A binder at this site had to deal with mixed chemistry: small nonpolar side chains lay among amides and charged groups, on a surface built from helices, strands and loops. Covering polar atoms costs them their water, so an interface has to offer something in return. The target was an anti-sigma factor antagonist from Pseudonocardiaceae, and the binder was a nanobody, numbered sequentially along its chain. All structures and binding effects described here came from computational prediction, and none from experiment.

Target sequence: MADEADPEQVMDLAVRRHGAARVVEVRGEVDMLTAPALRGRLREELGGAPQLVVVDLTGVTFLGSSGLAVLVAAAQQANDLGVRFRLVCTTRAVIRPLTATGLADVLDTCTTLEQALAGGTTTTPSG

Starting nanobody: QVQLQESGGGLVQPGGSLRLSCAASGTRGFYNKLGWYRQAPGKERELVASIKGDGDTEYAESVEGRFTISRDNVKNTLYLQMNSLKPEDTAMYYCRDFLYQSWGQGTQVTVSS

Computed backbone of the complex, before any changes:
Amino acid sequence: MADEADPEQVMDLAVRRHGAARVVEVRGEVDMLTAPALRGRLREELGGAPQLVVVDLTGVTFLGSSGLAVLVAAAQQANDLGVRFRLVCTTRAVIRPLTATGLADVLDTCTTLEQALAGGTTTTPSG
Amino acid sequence: QVQLQESGGGLVQPGGSLRLSCAASGTRGFYNKLGWYRQAPGKERELVASIKGDGDTEYAESVEGRFTISRDNVKNTLYLQMNSLKPEDTAMYYCRDFLYQSWGQGTQVTVSS
Repeated sequence: MADEADPEQVMDLAVRRHGAARVVEVRGEVDMLTAPALRGRLREELGGAPQLVVVDLTGVTFLGSSGLAVLVAAAQQANDLGVRFRLVCTTRAVIRPLTATGLADVLDTCTTLEQALAGGTTTTPSG
Repeated sequence: QVQLQESGGGLVQPGGSLRLSCAASGTRGFYNKLGWYRQAPGKERELVASIKGDGDTEYAESVEGRFTISRDNVKNTLYLQMNSLKPEDTAMYYCRDFLYQSWGQGTQVTVSS
């Protein structure tokens, strides 16, 4: 039981609230072993139906096919719920796999957290 | 699980106009990349126009200047305004949601005198 702890974490997640938005900060490698944790956390944050979820991928050093699948599924869940869903993509480790799979156009991507948050309102006040 | 239903097709004379609609159900949002494709008899399905979540649009060269893609995120509806229609625009027109990789059933546009 004590030896099940991995002394070297491959991926780390942190979530912050920013007004009506939730920012999911991802650091490290998103692969077959770590993607389930990301999937679970995104499902949880989306389930609260905030106006916006931003996944900040600035700290991601590897984004594999399992991670891409998680991001697509999260985008679908967000769209189902009427939640805006955006990715902050700044590094080659993230941009290259998104571009290679054609997902860069499909997913709503931004180059800075400020950009992602600025376009985050889902309502005009008349609603 | 999004469902797409096209409408607005029909028979129109050359030079006429039609507006196609694609209504989404099974979802509360409609923010992702969307497109219109068409397929004429004996030809492959081809992209006509697309619109990204940020509103950026692209058009096939054969329809640029004549067709306009747009979206209403309140009604969860995608539109294709088709002006100056030509016989070669005759095809079954399909709505595509790129995020779900889903298609509508299509609506027939026939341009004939």

In the starting model, the nanobody's CDR1 loop ran past target Asn79 and Asp80, CDR2 reached target Asp105, and CDR3 met target Ala75, Gln76 and Val106. Each design was made from the running best and compared with it.

Here is how the Asp54Asn design fared: it was predicted to bind better, and became the running best. Asp54, in CDR2, had made no lasting contact, and the asparagine only grazed target Asp108. Removing a negative charge near that carboxylate plausibly eased repulsion. Elsewhere, binder Asn32 traded its hydrogen bond to target Asn79 for simple packing.

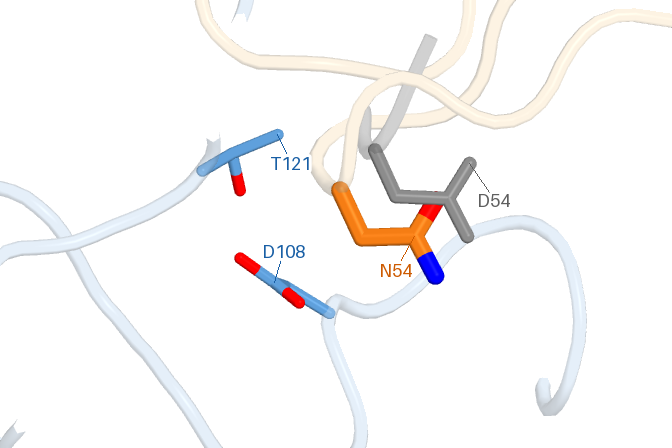
Asp54Asn is shown with target Asp108 and Thr121, with the old side chain gray, the new one orange and target residues blue. Only one of the repeated predictions is pictured each time, with dashes for its possible hydrogen bonds; the text follows the consensus of the predictions, so the two can differ.

For Asn32Phe, in CDR1, the predicted effect on binding was favorable, and this mutation was also carried forward. The ring lay against target Asn79, as the amide had, but the nanobody settled differently. Binder Lys33 and Gly53 gained backbone-to-backbone hydrogen bonds with target Val106 and Asp105, respectively, and binder Arg28 moved its backbone bond from target Asp80 to Asn79. The benefit may have come from this new seating as much as from the ring's added nonpolar surface.

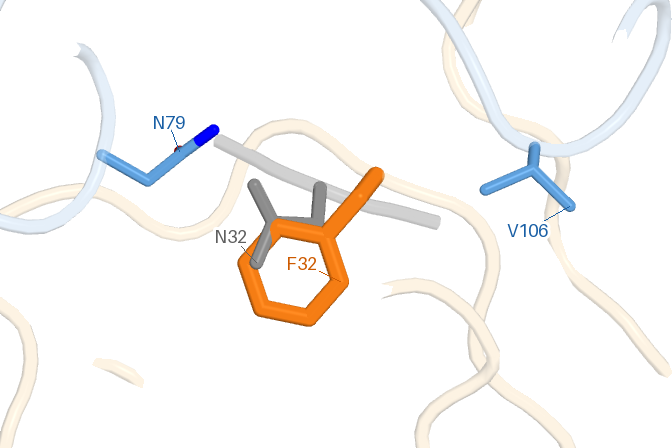
Asn32Phe is shown with target Asn79 and Val106.

Phe98Leu, placed in the running best, appeared strongly unfavorable to modelled binding. The CDR3 phenylalanine had rested on target Val106, which leucine hardly reached. The nanobody moved, regaining some starting contacts but losing the backbone bonds from its Lys33 and Gly53. Hydrophobic character alone was apparently insufficient here.

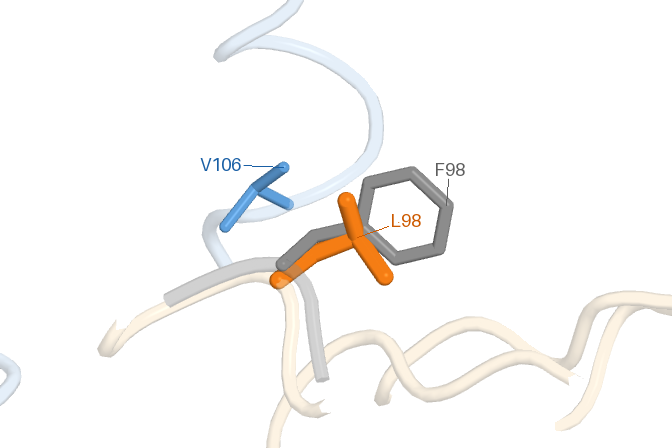
Phe98Leu is shown with target Val106.

As a variant of the running best, Tyr31Phe was predicted to be a much weaker binder. This CDR1 ring still lay against target Arg84, but a hydrogen bond with target Asn79 disappeared, along with the backbone bonds to target Val106 and Asp105. A new salt bridge from binder Lys33 to Asp105 did not compensate. Only a hydroxyl had been removed, which suggested that it helped position the loop.

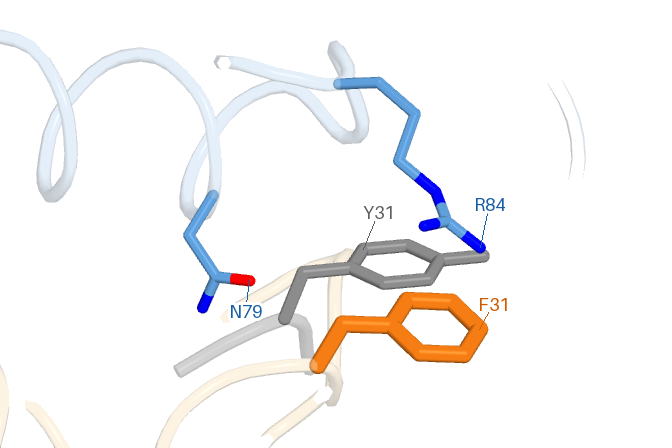
Tyr31Phe is shown with target Asn79 and Arg84.

Thr27Asn yielded a far looser binder in the prediction. In the running best, this CDR1 threonine hydrogen-bonded to the backbone of target Asn79, whereas asparagine only brushed that residue. Binder Arg28 and Gly29 also lost their backbone bonds to Asn79. The short hydroxyl side chain probably held this stretch in a geometry that an amide could not reproduce.

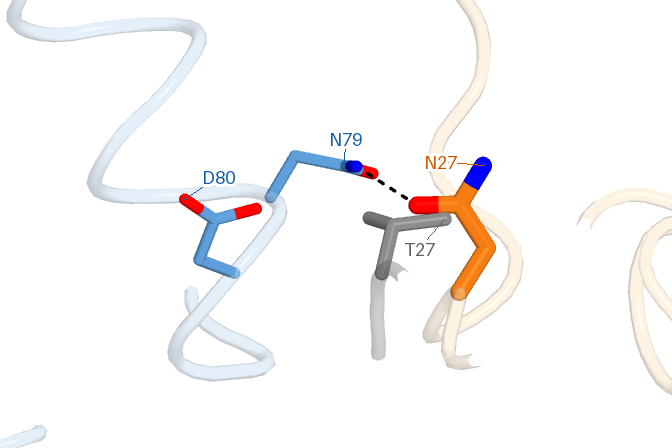
Thr27Asn is shown with target Asn79 and Asp80.

Swapped into the running best, Tyr100His impaired computed binding. The CDR3 tyrosine had lain against target Gln76 and hydrogen-bonded to its backbone and to target Asp80. Histidine kept the packing but neither bond, perhaps leaving a polar ring partly shielded from water with nothing in return.

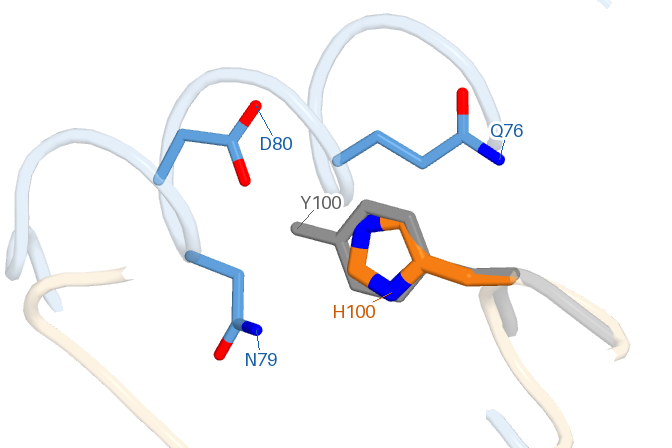
Tyr100His is shown with target Gln76, Asn79 and Asp80.

With Lys33Tyr, the design was expected to bind much worse. Both side chains at this CDR1 position contacted target Asp105 and Val106, but with tyrosine the backbone bond to Val106 was gone. The binder repositioned, and its Gly53 lost the bond to Asp105 while its Phe98 left Val106. A flexible, positive chain probably fitted beside this acidic residue better than a rigid ring.

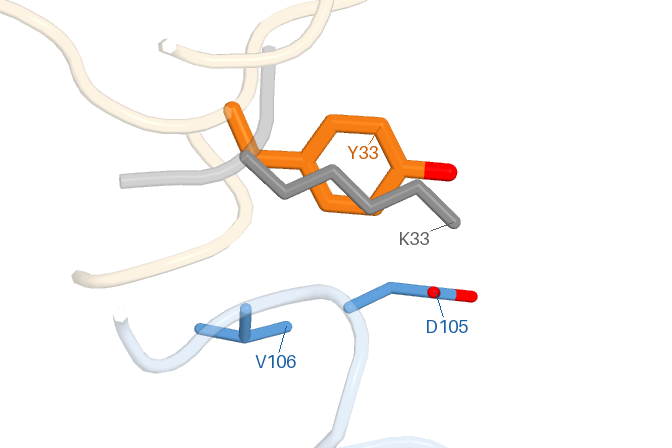
Lys33Tyr is shown with target Asp105 and Val106.

The computed effect of Lys52Tyr, in CDR2, was unfavorable. Lysine had formed a salt bridge with target Asp105, and tyrosine could only lie against it. The binder moved, gaining some CDR1 hydrogen bonds but losing the backbone bonds from its Arg28 and Gly53. The charge pair likely helped keep CDR2 in place.

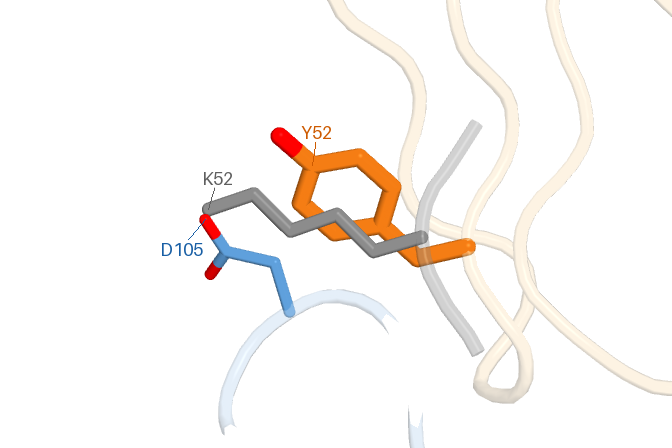
Lys52Tyr is shown with target Asp105.

Leu99Glu seemed highly unfavorable to predicted binding, and no reliable complex emerged. The CDR3 leucine had nestled against target Ala75, Gln76 and Val106, with a backbone hydrogen bond to Gln76. Glutamate would put a charge on this largely nonpolar patch, where shedding its water was presumably too costly.

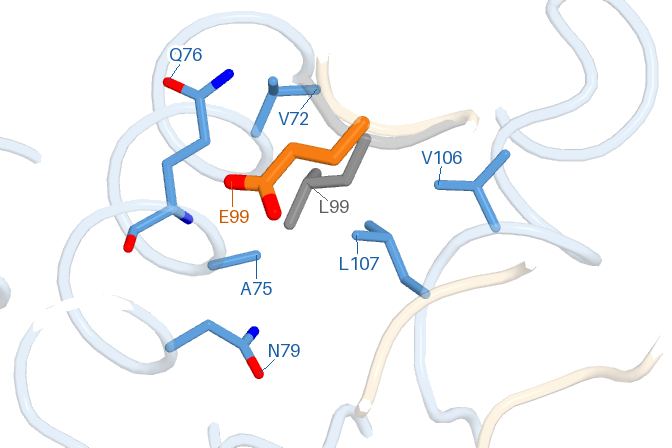
Leu99Glu is overlaid on the earlier design's pose, with target Val72, Ala75, Gln76, Asn79, Val106 and Leu107.

The Gly29Asn variant was modelled as a much weaker binder. This CDR1 position kept its backbone bond to target Asn79, and the new side chain added packing against Asn79 and Gly82 and a hydrogen bond to the backbone of target Val83. However, binder Phe30 and Tyr31 lost their hydrogen bonds with Asn79. Glycine's small size or backbone freedom probably let its neighbors approach, so local gains came at the loop's expense.

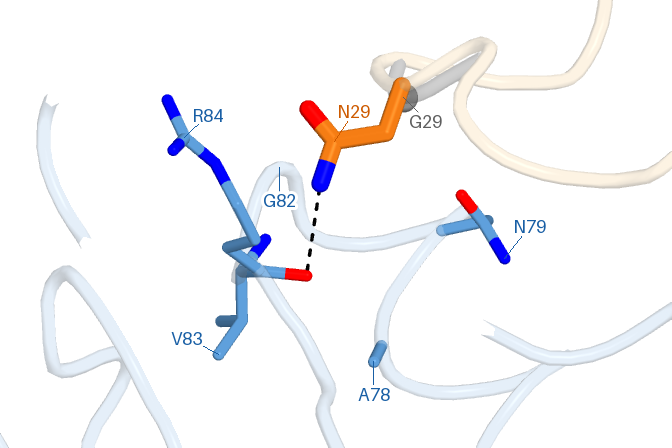
Gly29Asn is shown with target Ala78, Asn79, Gly82, Val83 and Arg84.

Applied to the running best, Tyr100Ser gave a predicted tighter binder and was kept. Serine made no persistent contact, giving up the tyrosine's bonds to target Gln76 and Asp80, and binder Leu99 lost its backbone bond to Gln76. Meanwhile, binder Tyr31 gained packing against target Gly82 and Val83 and a hydrogen bond to the Gly82 backbone. Removing the ring may have let CDR1 settle more closely, whereas histidine had kept the bulk while forfeiting the bonds.

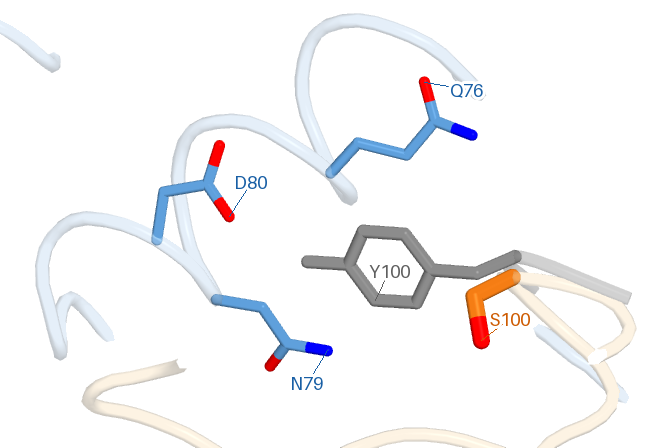
Tyr100Ser is shown with target Gln76, Asn79 and Asp80.

Introducing Phe30Glu severely impaired predicted binding, leaving the nanobody without a dependable placement. This CDR1 phenylalanine had made only glancing contact with target Asn79, so direct contacts did not explain the result. The ring may have supported the loop's own shape, or the added charge may have been poorly tolerated.

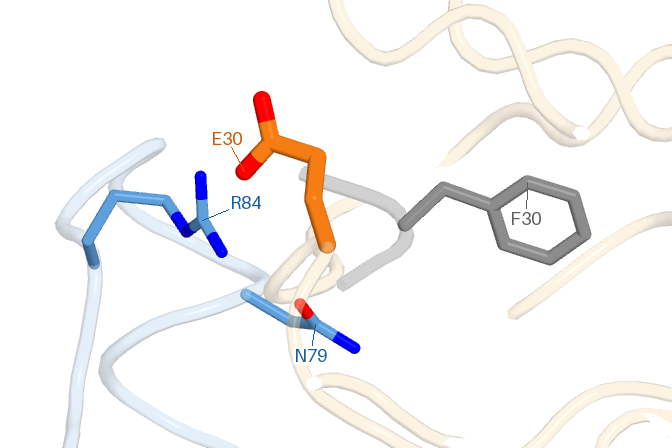
Phe30Glu is overlaid on the earlier design's pose, with target Asn79 and Arg84.

The Phe98Gln design was predicted to bind worse. Glutamine still lay against target Val106, so the contacts offered little explanation, although an amide is a poorer partner for valine than a nonpolar ring. Taken with the leucine result, this suggested that the broad aromatic shape mattered.

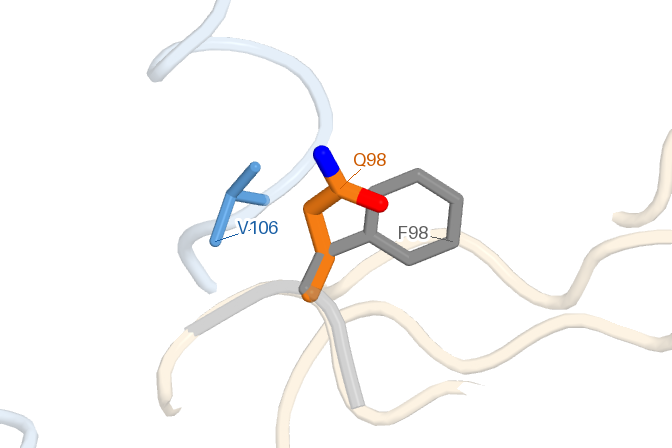
Phe98Gln is shown with target Val106.

For Phe32Trp, the modelled effect was strongly unfavorable, with no trustworthy bound arrangement. In the running best, Phe32 was by now surrounded by target Ala75, Asn79, Phe85, Leu107 and Asp108. That space apparently suited a single ring, which could fill it better than asparagine, but was too tight for an indole.

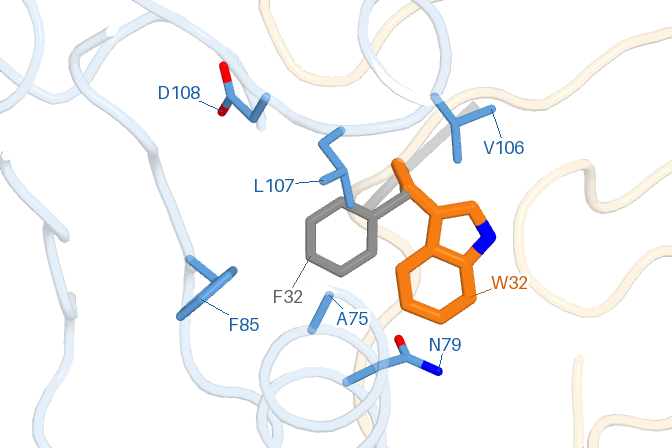
Phe32Trp is shown with target Ala75, Asn79, Phe85, Val106, Leu107 and Asp108.

Asp56Leu appeared inconsequential for computed binding, and the running best stayed unchanged. Neither side chain at this CDR2 position held a contact with the target. Unlike the mutation at binder position 54, removing this negative charge brought no clear benefit, presumably because it lay away from the interface.

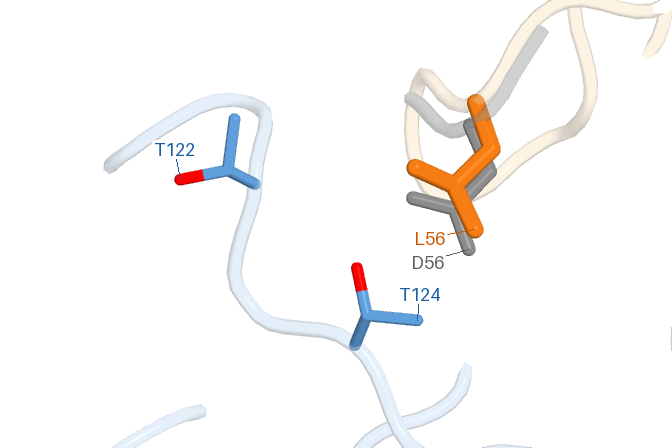
Asp56Leu is shown with target Thr122 and Thr124.

As a variant of the running best, Gly53Arg was a far weaker binder by prediction, and could not be placed with confidence. The CDR2 glycine had shared a backbone hydrogen bond with target Asp105. Although arginine might seem a good match for nearby acids, such a close backbone approach probably left no room for it.

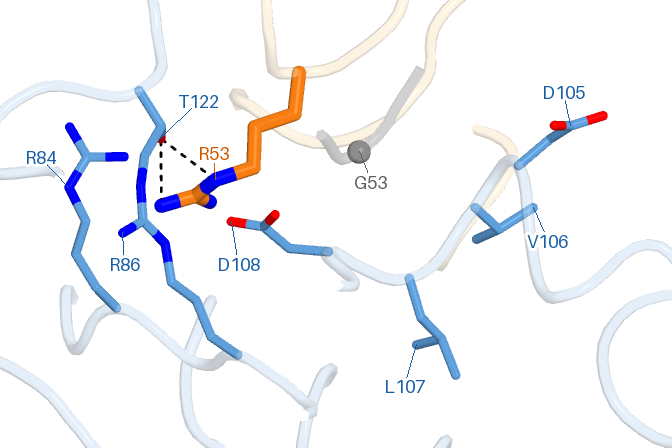
Gly53Arg is shown with target Arg84, Arg86, Asp105, Val106, Leu107, Asp108 and Thr122.

Leu99Glu, now applied alongside Ser100, again yielded a much looser predicted binder with no credible complex. Here the leucine covered target Ala75, Gln76 and Val106 without its earlier backbone bond, which reinforced the inference that its nonpolar side chain was what this patch required.

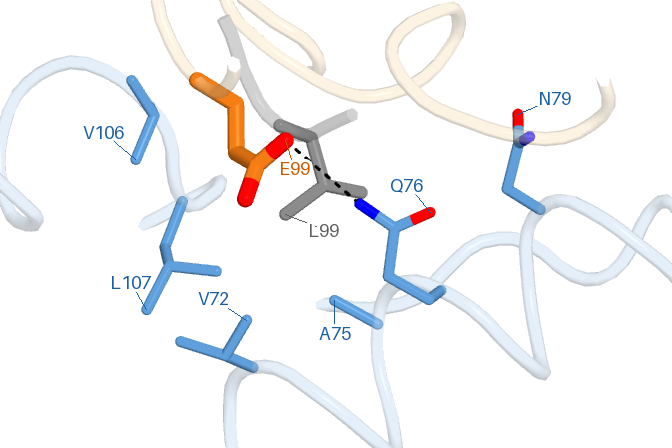
Leu99Glu is shown with target Val72, Ala75, Gln76, Asn79, Val106 and Leu107.

The best design overall was Asn32Phe+Asp54Asn+Tyr100Ser. It was predicted to bind far better than the starting nanobody, and its interface was modelled with confidence.

Final nanobody: QVQLQESGGGLVQPGGSLRLSCAASGTRGFYFKLGWYRQAPGKERELVASIKGNGDTEYAESVEGRFTISRDNVKNTLYLQMNSLKPEDTAMYYCRDFLSQSWGQGTQVTVSS

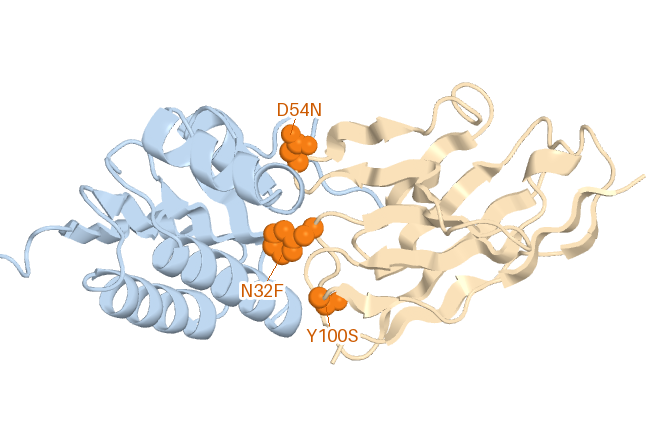
The final complex is shown with the target pale blue, the binder pale orange and the side chains that differ from the start as orange spheres.

The predictions favored a binder anchored by backbone hydrogen bonds in two places: from CDR1 to target Asn79, and from binder Lys33 and Gly53 to target Val106 and Asp105. Those anchors were best served by threonine at binder position 27, glycines at 29 and 53, tyrosine at 31, and lysines at 33 and 52, the latter pairing its charge with Asp105. The nonpolar contacts called for phenylalanine at 32 against target Ala75, Phe85 and Leu107, phenylalanine at 98 against Val106, and leucine at 99 across Ala75, Gln76 and Val106. At the margins, the models preferred a neutral asparagine at 54 and a small serine at 100, while 56 accepted either residue tried.

The predictions argued against glutamate at binder positions 30 and 99, tryptophan at 32, aromatic replacements for the two lysines, and added bulk at the two glycines. Throughout, extra side-chain contacts were a poor trade when they cost the backbone its close fit to the target.